# Nanobody substitutions against a MaoC family dehydratase

The target is a MaoC family dehydratase from a Chloroflexota bacterium.

Target sequence: MVIKTENLIGRSAEVTTKITSEVISRFAELCGDENPIHLSDEAAALQGFKGRIAHGVLQASFLSAIVGMELPGPGSVLQQMELKWLKPCYVGDEIRISLEITEAHESVQTVICKALITNQRGEVISRGRLQVGVGGLHG

Starting nanobody (numbered sequentially, not by an antibody scheme): QVQLQESGGGLVQAGGSLRLSCKASGITLSSYRTTWYRQAPGKERELVALITTDGSTNTVDSVKGRFTISRDNVQNTVYLEMNNLKPEDTAVYYCNALKLVTEEQYWGQGTQVTVSS

A model of the two together, with the target as the first chain:
């Protein structure tokens, strides 16, 4: 079944999540990236950060969750992600992960999404572009 | 030039009400996510409420039920109606407009709200 994709352009979704030291520690353990800049304020300070920073790829995992659960939602397939990190994400930050469909390609059943991640101070900390297969969505 | 101009702040007693306005020139606010932030003395700026391009709204728990964000597309103005104000609501309130697809972001200069007990 072919999904009409032009109706998807302009649709958006967002999720807010708080970045705690526990979240970072569990992610470090899960993926094996225990770089001290994520786990020690002192180690992070030696590198010029104000304190421990979250893994950049933890932000990507939240984008994956929005794609799979919200927009386009279950049945979609994340095919490509480009993510640029512009500012650090610190312990205690609350981030808002926003995604919008900007292009739709019906013949190949894909959409292109723009992503932006902002913190509670209104700073843009990351931006991204995602390619998502939508042929598996229920019409 | 893009400008966001906040107004409507002032001194009010606890339990009182204020309505803040964010009037835009140079952009059409209905094409932007418009957010009210606030910054209390000695604290970091924090999100209070937002309205999306489709008109959906979101407010943080600490002000839920007391603050309401709305948009008037004819006046190109976003409002923050603040009821049952508390001293902890004392802050400079800033209007922010963000367009995700272009990554354009604009800030107003802020309007002071002071809530006395």

All structures and outcomes are computational predictions of the interface, and none is supported by experiment.

## L100D

The starting nanobody serves as the template, the design that each candidate modifies and is compared with. Its CDR3 residue Leu100, here replaced by aspartate, rests against target Ser98, Glu100, Lys114 and Leu116. The result is a large predicted loss. No reliable complex emerges, probably because aspartate gives up nonpolar contact and brings a negative charge close to target Glu100.

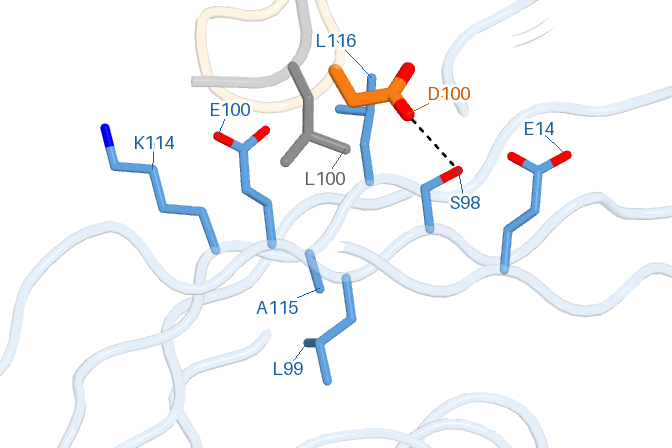
L100D near target Ser98, Glu100, Lys114 and Leu116, with the old side chain in gray, the new one in orange and target residues in blue. Each close-up shows one of several predicted models, with close polar atoms joined by dashes; only those that persist from model to model count as bonds in the text.

## D54S

Serine replaces Asp54, a CDR2 residue with no consistent target contact. Predicted affinity decreases sharply, and the binding mode becomes uncertain. The contacts do not explain this, although an indirect effect on loop shape is possible.

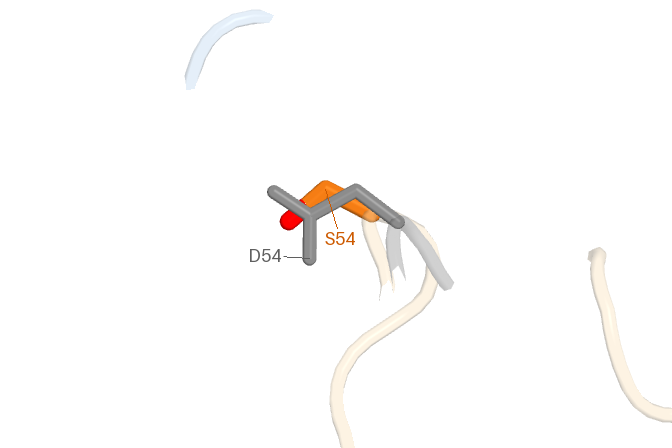
D54S, with no target residue near enough to be drawn.

## E103H

Glu103 in CDR3 forms salt bridges with target Lys114 and Arg127, and lies against both of them and Leu116. With histidine in its place, the candidate underperforms badly in silico. It cannot be positioned with confidence, plausibly because a largely neutral ring cannot pair with two positive side chains as a carboxylate does.

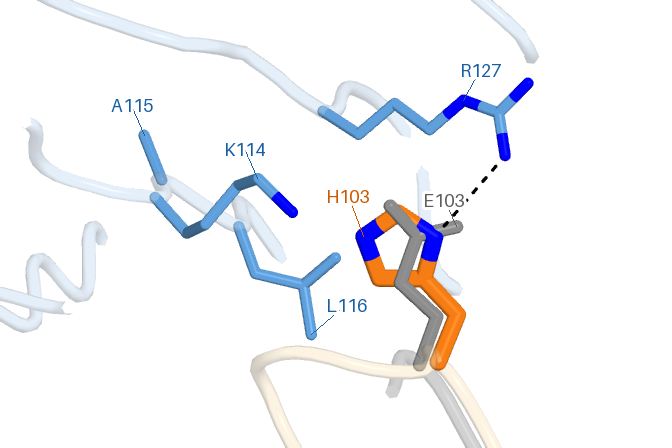
E103H beside target Lys114, Leu116 and Arg127.

## L100S

Serine takes the place of nanobody Leu100, which covers target Ser98, Glu100, Lys114 and Leu116. The substitution is predicted to be very harmful and yields no dependable complex. Since serine is uncharged, repulsion is unlikely to be the whole explanation for the aspartate result; both residues remove a nonpolar side chain.

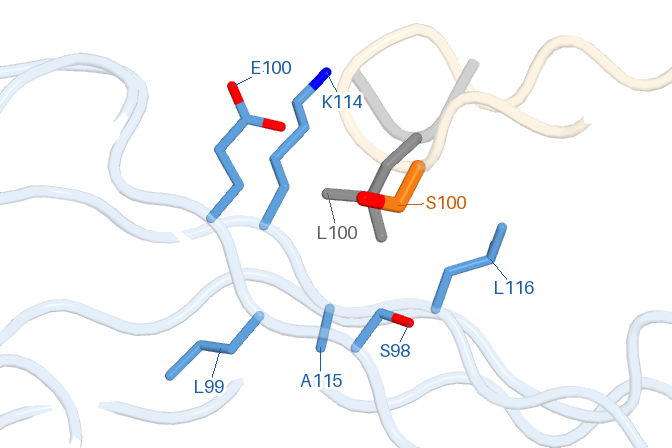
L100S among target Ser98, Glu100, Lys114 and Leu116.

## Q105N

Gln105 in CDR3, which only grazes target Gly122 and Val124, is shortened to asparagine. Predicted affinity decreases. Asn105 brushes Val124 alone, and nanobody Val101 gains a backbone hydrogen bond to target Lys114. However, Glu103 no longer lies against target Lys114 and Leu116, and nanobody Leu50 loses contact with target Arg96. A small shift in how the nanobody sits may be responsible.

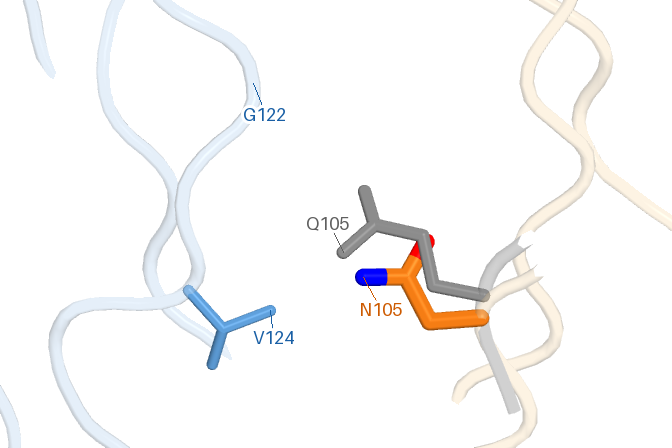
Q105N next to target Gly122 and Val124.

## E103N

Asparagine replaces nanobody Glu103, the salt-bridge partner of target Lys114 and Arg127. A large predicted loss follows, with no well-defined binding mode. A shorter, neutral amide can form hydrogen bonds, but apparently cannot stand in for the negative charge.

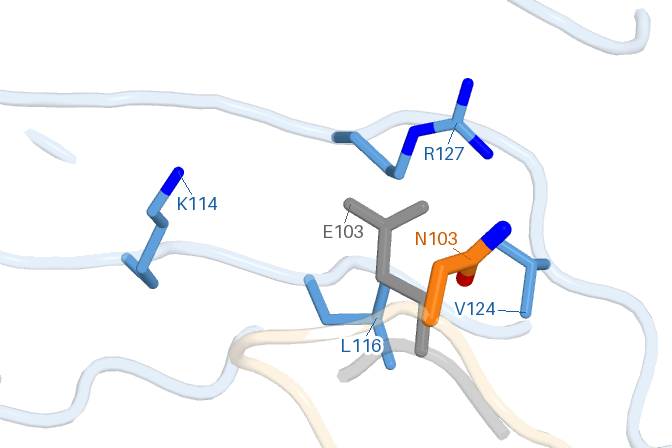
E103N with target Lys114, Leu116, Val124 and Arg127.

## L50M/E103R

Leu50 in CDR2, which touches target Arg96, becomes methionine, while Glu103, paired with target Lys114 and Arg127, becomes arginine. The candidate strongly underperforms the template in silico, and its placement is unresolved. Repulsion between Arg103 and the two basic target residues is a likely cause, consistent with the other substitutions at 103. The effect of L50M cannot be separated.

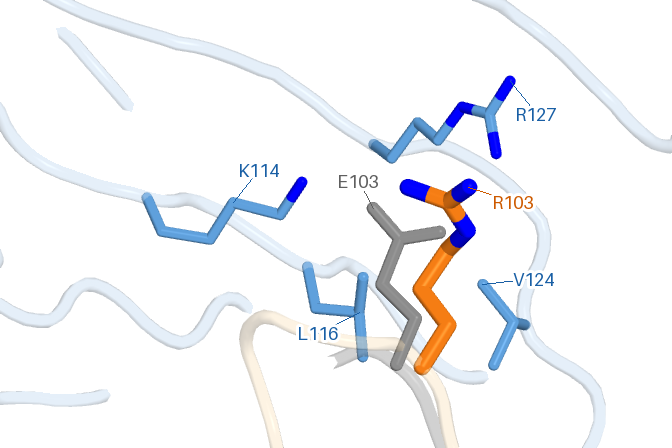
E103R near target Lys114, Leu116 and Arg127, with the candidate superimposed on the template's pose.

## L100F

Phenylalanine is introduced at nanobody Leu100, over target Ser98, Glu100, Lys114 and Leu116. Predicted affinity decreases steeply, and no trustworthy complex is obtained. Nonpolar character alone thus seems insufficient: a large, rigid ring may fit this strand surface poorly.

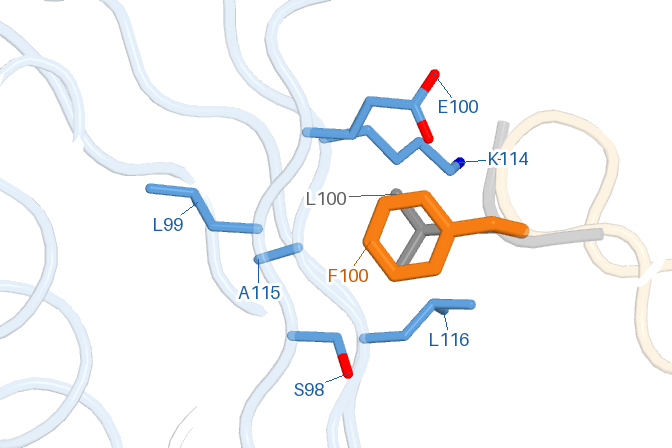
L100F facing target Ser98, Glu100, Lys114 and Leu116.

## N58E/V101A

Asn58 in CDR2, in marginal contact with target Arg96, becomes glutamate. Val101 in CDR3, which leans on target Glu100 and Thr102, becomes alanine. The pair gives a predicted gain, and this candidate becomes the template. Glu58 forms a salt bridge with Arg96, while Ala101 only skims target Glu100, Thr102 and Lys114. The new charge pair is a plausible source of the gain, but neither substitution is tested alone.

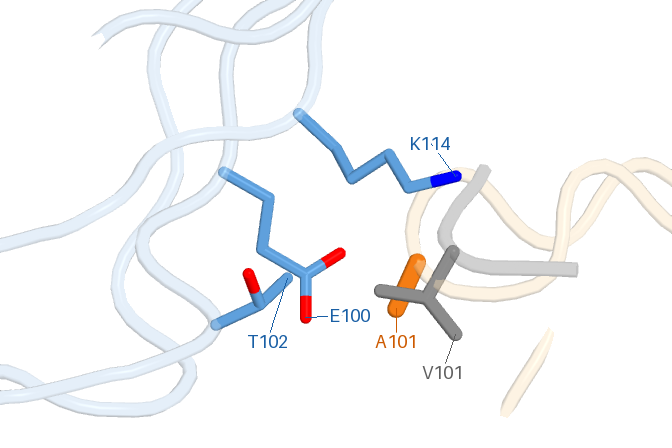
V101A beside target Glu100, Thr102 and Lys114.

## T53K

Lysine replaces Thr53, a CDR2 residue without a persistent target contact. The substitution is predicted to be helpful and is carried forward. Lys53 forms a salt bridge with target Glu100 and a hydrogen bond to the backbone of target Gly10. Elsewhere, nanobody Arg33 settles against target Glu14, and Ala101 gains a backbone hydrogen bond to target Lys114. Lysine's length and positive charge probably let it reach partners unavailable to threonine.

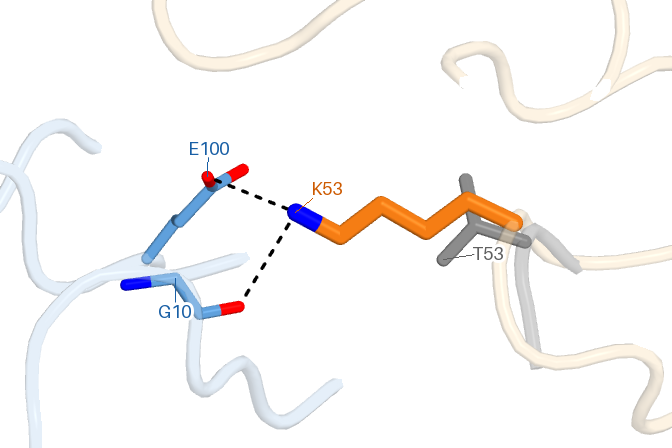
T53K with target Gly10 and Glu100.

## R33K/L100W

Arg33 in CDR1 forms a salt bridge with target Glu14 and a hydrogen bond with Ser98, close to the like charge of Arg96. Nanobody Leu100 now contacts target Ser98, Leu99, Glu100, Ala115 and Leu116. Changing them to lysine and tryptophan, respectively, produces a large predicted loss.

Lys33 keeps the salt bridge but loses the hydrogen bond and the close fit against Glu14. Trp100 reaches target Ser12 and leaves Ala115. Three other nanobody contacts disappear: Lys53 with the target Gly10 backbone, Leu50 with target Arg96, and the salt bridge from framework Glu44 to target Lys50. The bulky indole may displace the nanobody, though either substitution could contribute.

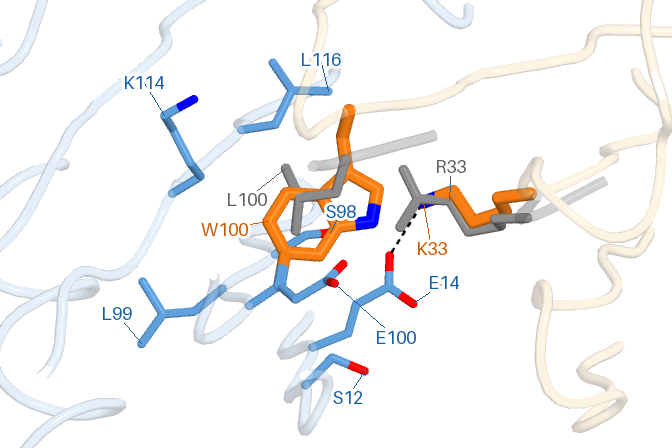
R33K/L100W with target Ser12, Glu14, Ser98, Glu100 and Leu116.

## A101H

Nanobody Ala101, whose backbone is hydrogen bonded to target Lys114, becomes histidine. This candidate underperforms in silico. His101 preserves the bond and adds contact with target Glu100 and Thr102, so lost contacts do not account for the result. The ring may crowd a position better suited to a small residue.

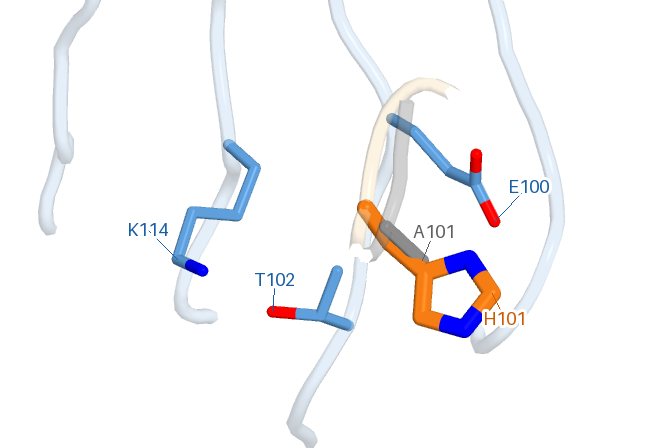
A101H near target Glu100, Thr102 and Lys114.

## K53N

Asparagine replaces nanobody Lys53, which engages target Glu100 and the Gly10 backbone. Predicted affinity decreases. Asn53 makes no lasting target contact, and nanobody Arg33 loses its close fit against target Glu14. Like threonine, asparagine is short and neutral, supporting the inference that this position benefits from reach and positive charge.

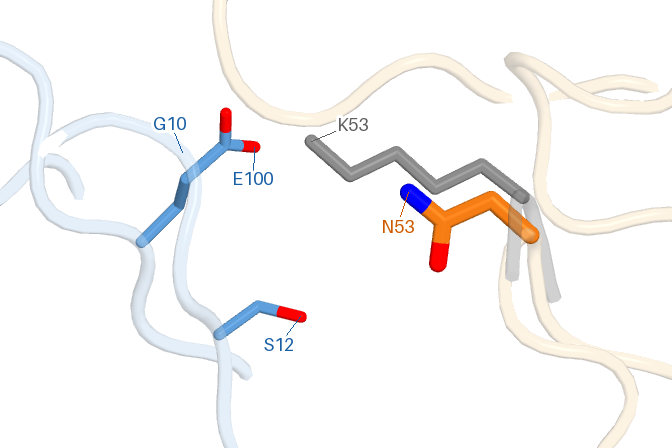
K53N with target Gly10, Ser12 and Glu100.

## L98W/L100F

Two CDR3 leucines become aromatic: Leu98, which touches target Leu116, and Leu100, which spans target Ser98, Leu99, Glu100, Ala115 and Leu116. The combination is predicted to be harmful.

Trp98 contacts target Leu116 and Val124. Phe100 trades target Leu99 for Lys114, with which it also forms a backbone hydrogen bond, so this background can accommodate the ring. However, nanobody Arg33 loses its hydrogen bond to target Ser98 and its close fit against Glu14, and Leu50 parts from target Arg96. Added bulk in CDR3 may loosen the neighboring loops' contacts, although the two substitutions cannot be judged separately.

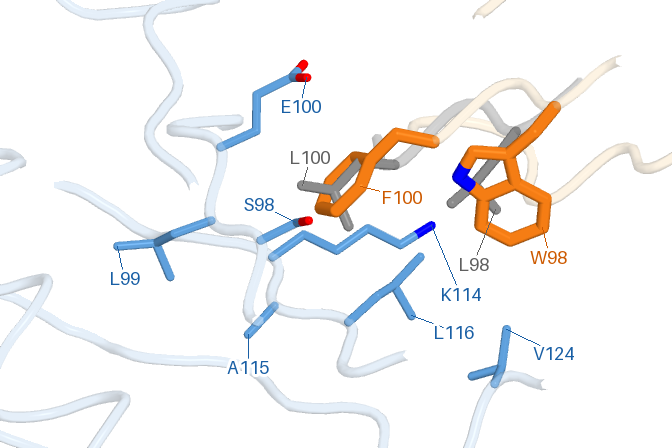
L98W/L100F among target Ser98, Glu100, Lys114, Leu116 and Val124.

## L100V

Valine replaces nanobody Leu100, still seated on target Ser98, Leu99, Glu100, Ala115 and Leu116. The candidate outperforms the template in silico and takes its place. Val100 keeps these contacts except for exchanging Leu99 for Lys114, while the salt bridge between nanobody Glu44 and target Lys50 is lost. A compact, branched side chain probably preserves nonpolar contact while fitting the strands more closely.

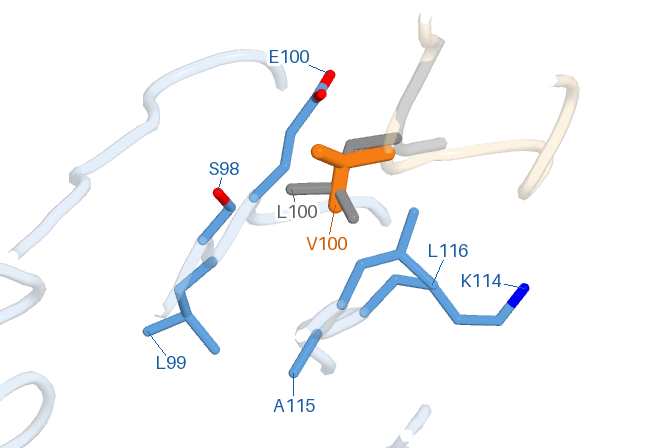
L100V over target Ser98, Glu100, Lys114, Ala115 and Leu116.

## V100R

Nanobody Val100, nestled against target Ser98, Glu100, Lys114, Ala115 and Leu116, becomes arginine. The predicted loss is large, and no credible complex remains. Although target Glu100 offers an opposite charge, arginine is probably too long and polar for this site, and Lys114 may repel it.

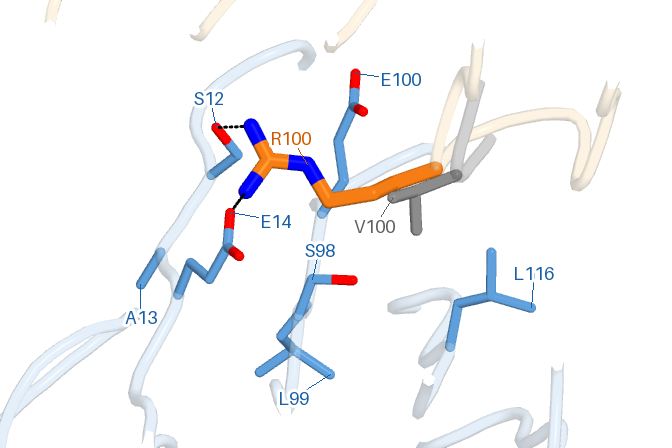
V100R near target Glu14, Ser98, Glu100 and Leu116.

## L98S

Serine is substituted for nanobody Leu98, a nonpolar partner of target Leu116. The change is predicted to be harmful. The new serine has no stable target contact, and nanobody Arg33, Leu50 and Lys53 lose, respectively, their fit against target Glu14, contact with Arg96 and hydrogen bond to Gly10. The leucine pair may help seat the wider interface.

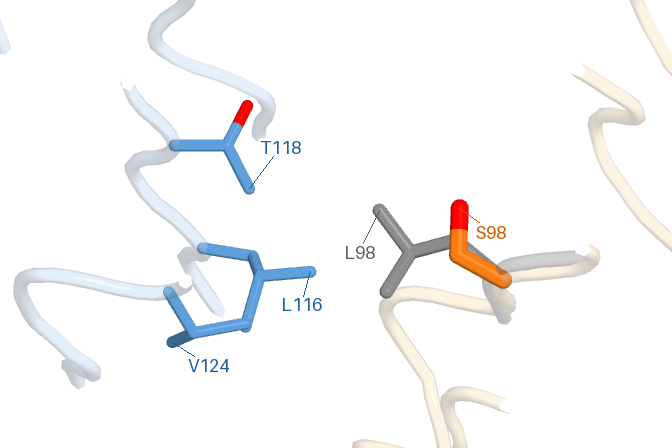
L98S beside target Leu116, Thr118 and Val124.

## L98F

Phenylalanine replaces nanobody Leu98 opposite target Leu116. Predicted affinity decreases. Phe98 retains that contact and adds target Thr118, but nanobody Glu103 no longer lies against target Arg127. Together with the serine and tryptophan candidates, this suggests that leucine is large enough to reach Leu116 without disturbing nearby contacts.

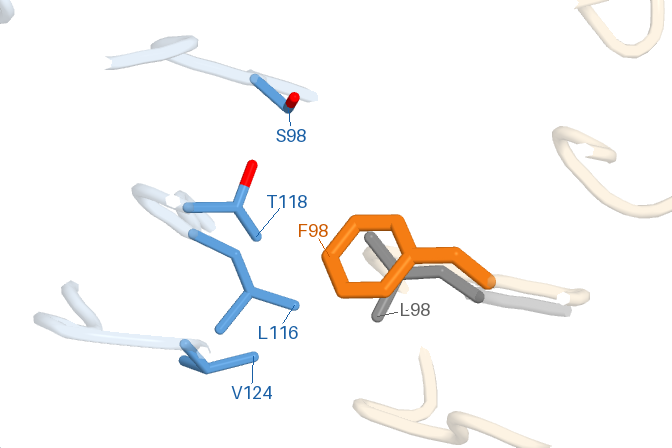
L98F with target Ser98, Leu116, Thr118 and Val124.

## T53K/N58E/L100V/V101A

The best design carries these four substitutions. It shows a large predicted gain over the starting nanobody, and its interface is modelled with confidence.

Final sequence: QVQLQESGGGLVQAGGSLRLSCKASGITLSSYRTTWYRQAPGKERELVALITKDGSTETVDSVKGRFTISRDNVQNTVYLEMNNLKPEDTAVYYCNALKVATEEQYWGQGTQVTVSS

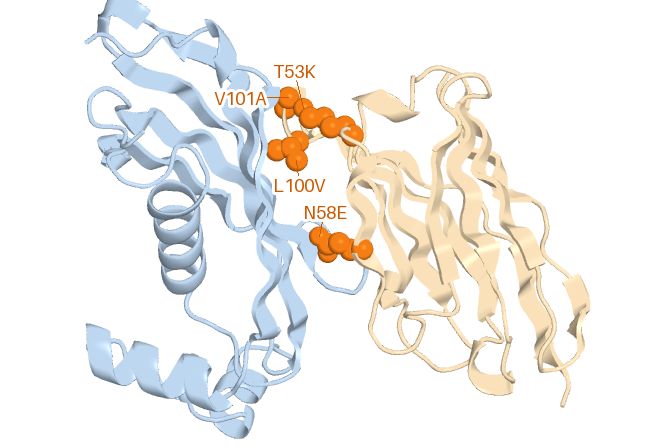
The complete final complex, with the target in pale blue, the nanobody in pale orange and side chains that differ from the start as orange spheres.

The predictions favor a compact nonpolar center on the target's strands. Nanobody position 100 does best as valine, covering target Ser98, Glu100, Lys114, Ala115 and Leu116, and position 98 as leucine against Leu116. At 101, alanine is preferred to histidine.

Around this center, the predictions favor complementary charges. Nanobody Glu103 pairs with target Lys114 and Arg127, Lys53 with Glu100, and Arg33 with Glu14. Glu58 pairs with target Arg96 despite the nearby like charge of Glu14, though its benefit is seen only together with V101A. Nanobody Leu50 also rests on Arg96. Framework Tyr37, Glu44, Arg45, Leu47 and Trp107 hold the target's Gln120–Gly122 loop through side-chain contact, a salt bridge and backbone hydrogen bonds, but are never varied.

The predictions disfavor polar, charged or aromatic residues at nanobody position 100, serine or aromatic rings at 98, and removal of the charge at 53 or 103. They also favor retaining Asp54 and Gln105, even though these touch the target little or not at all.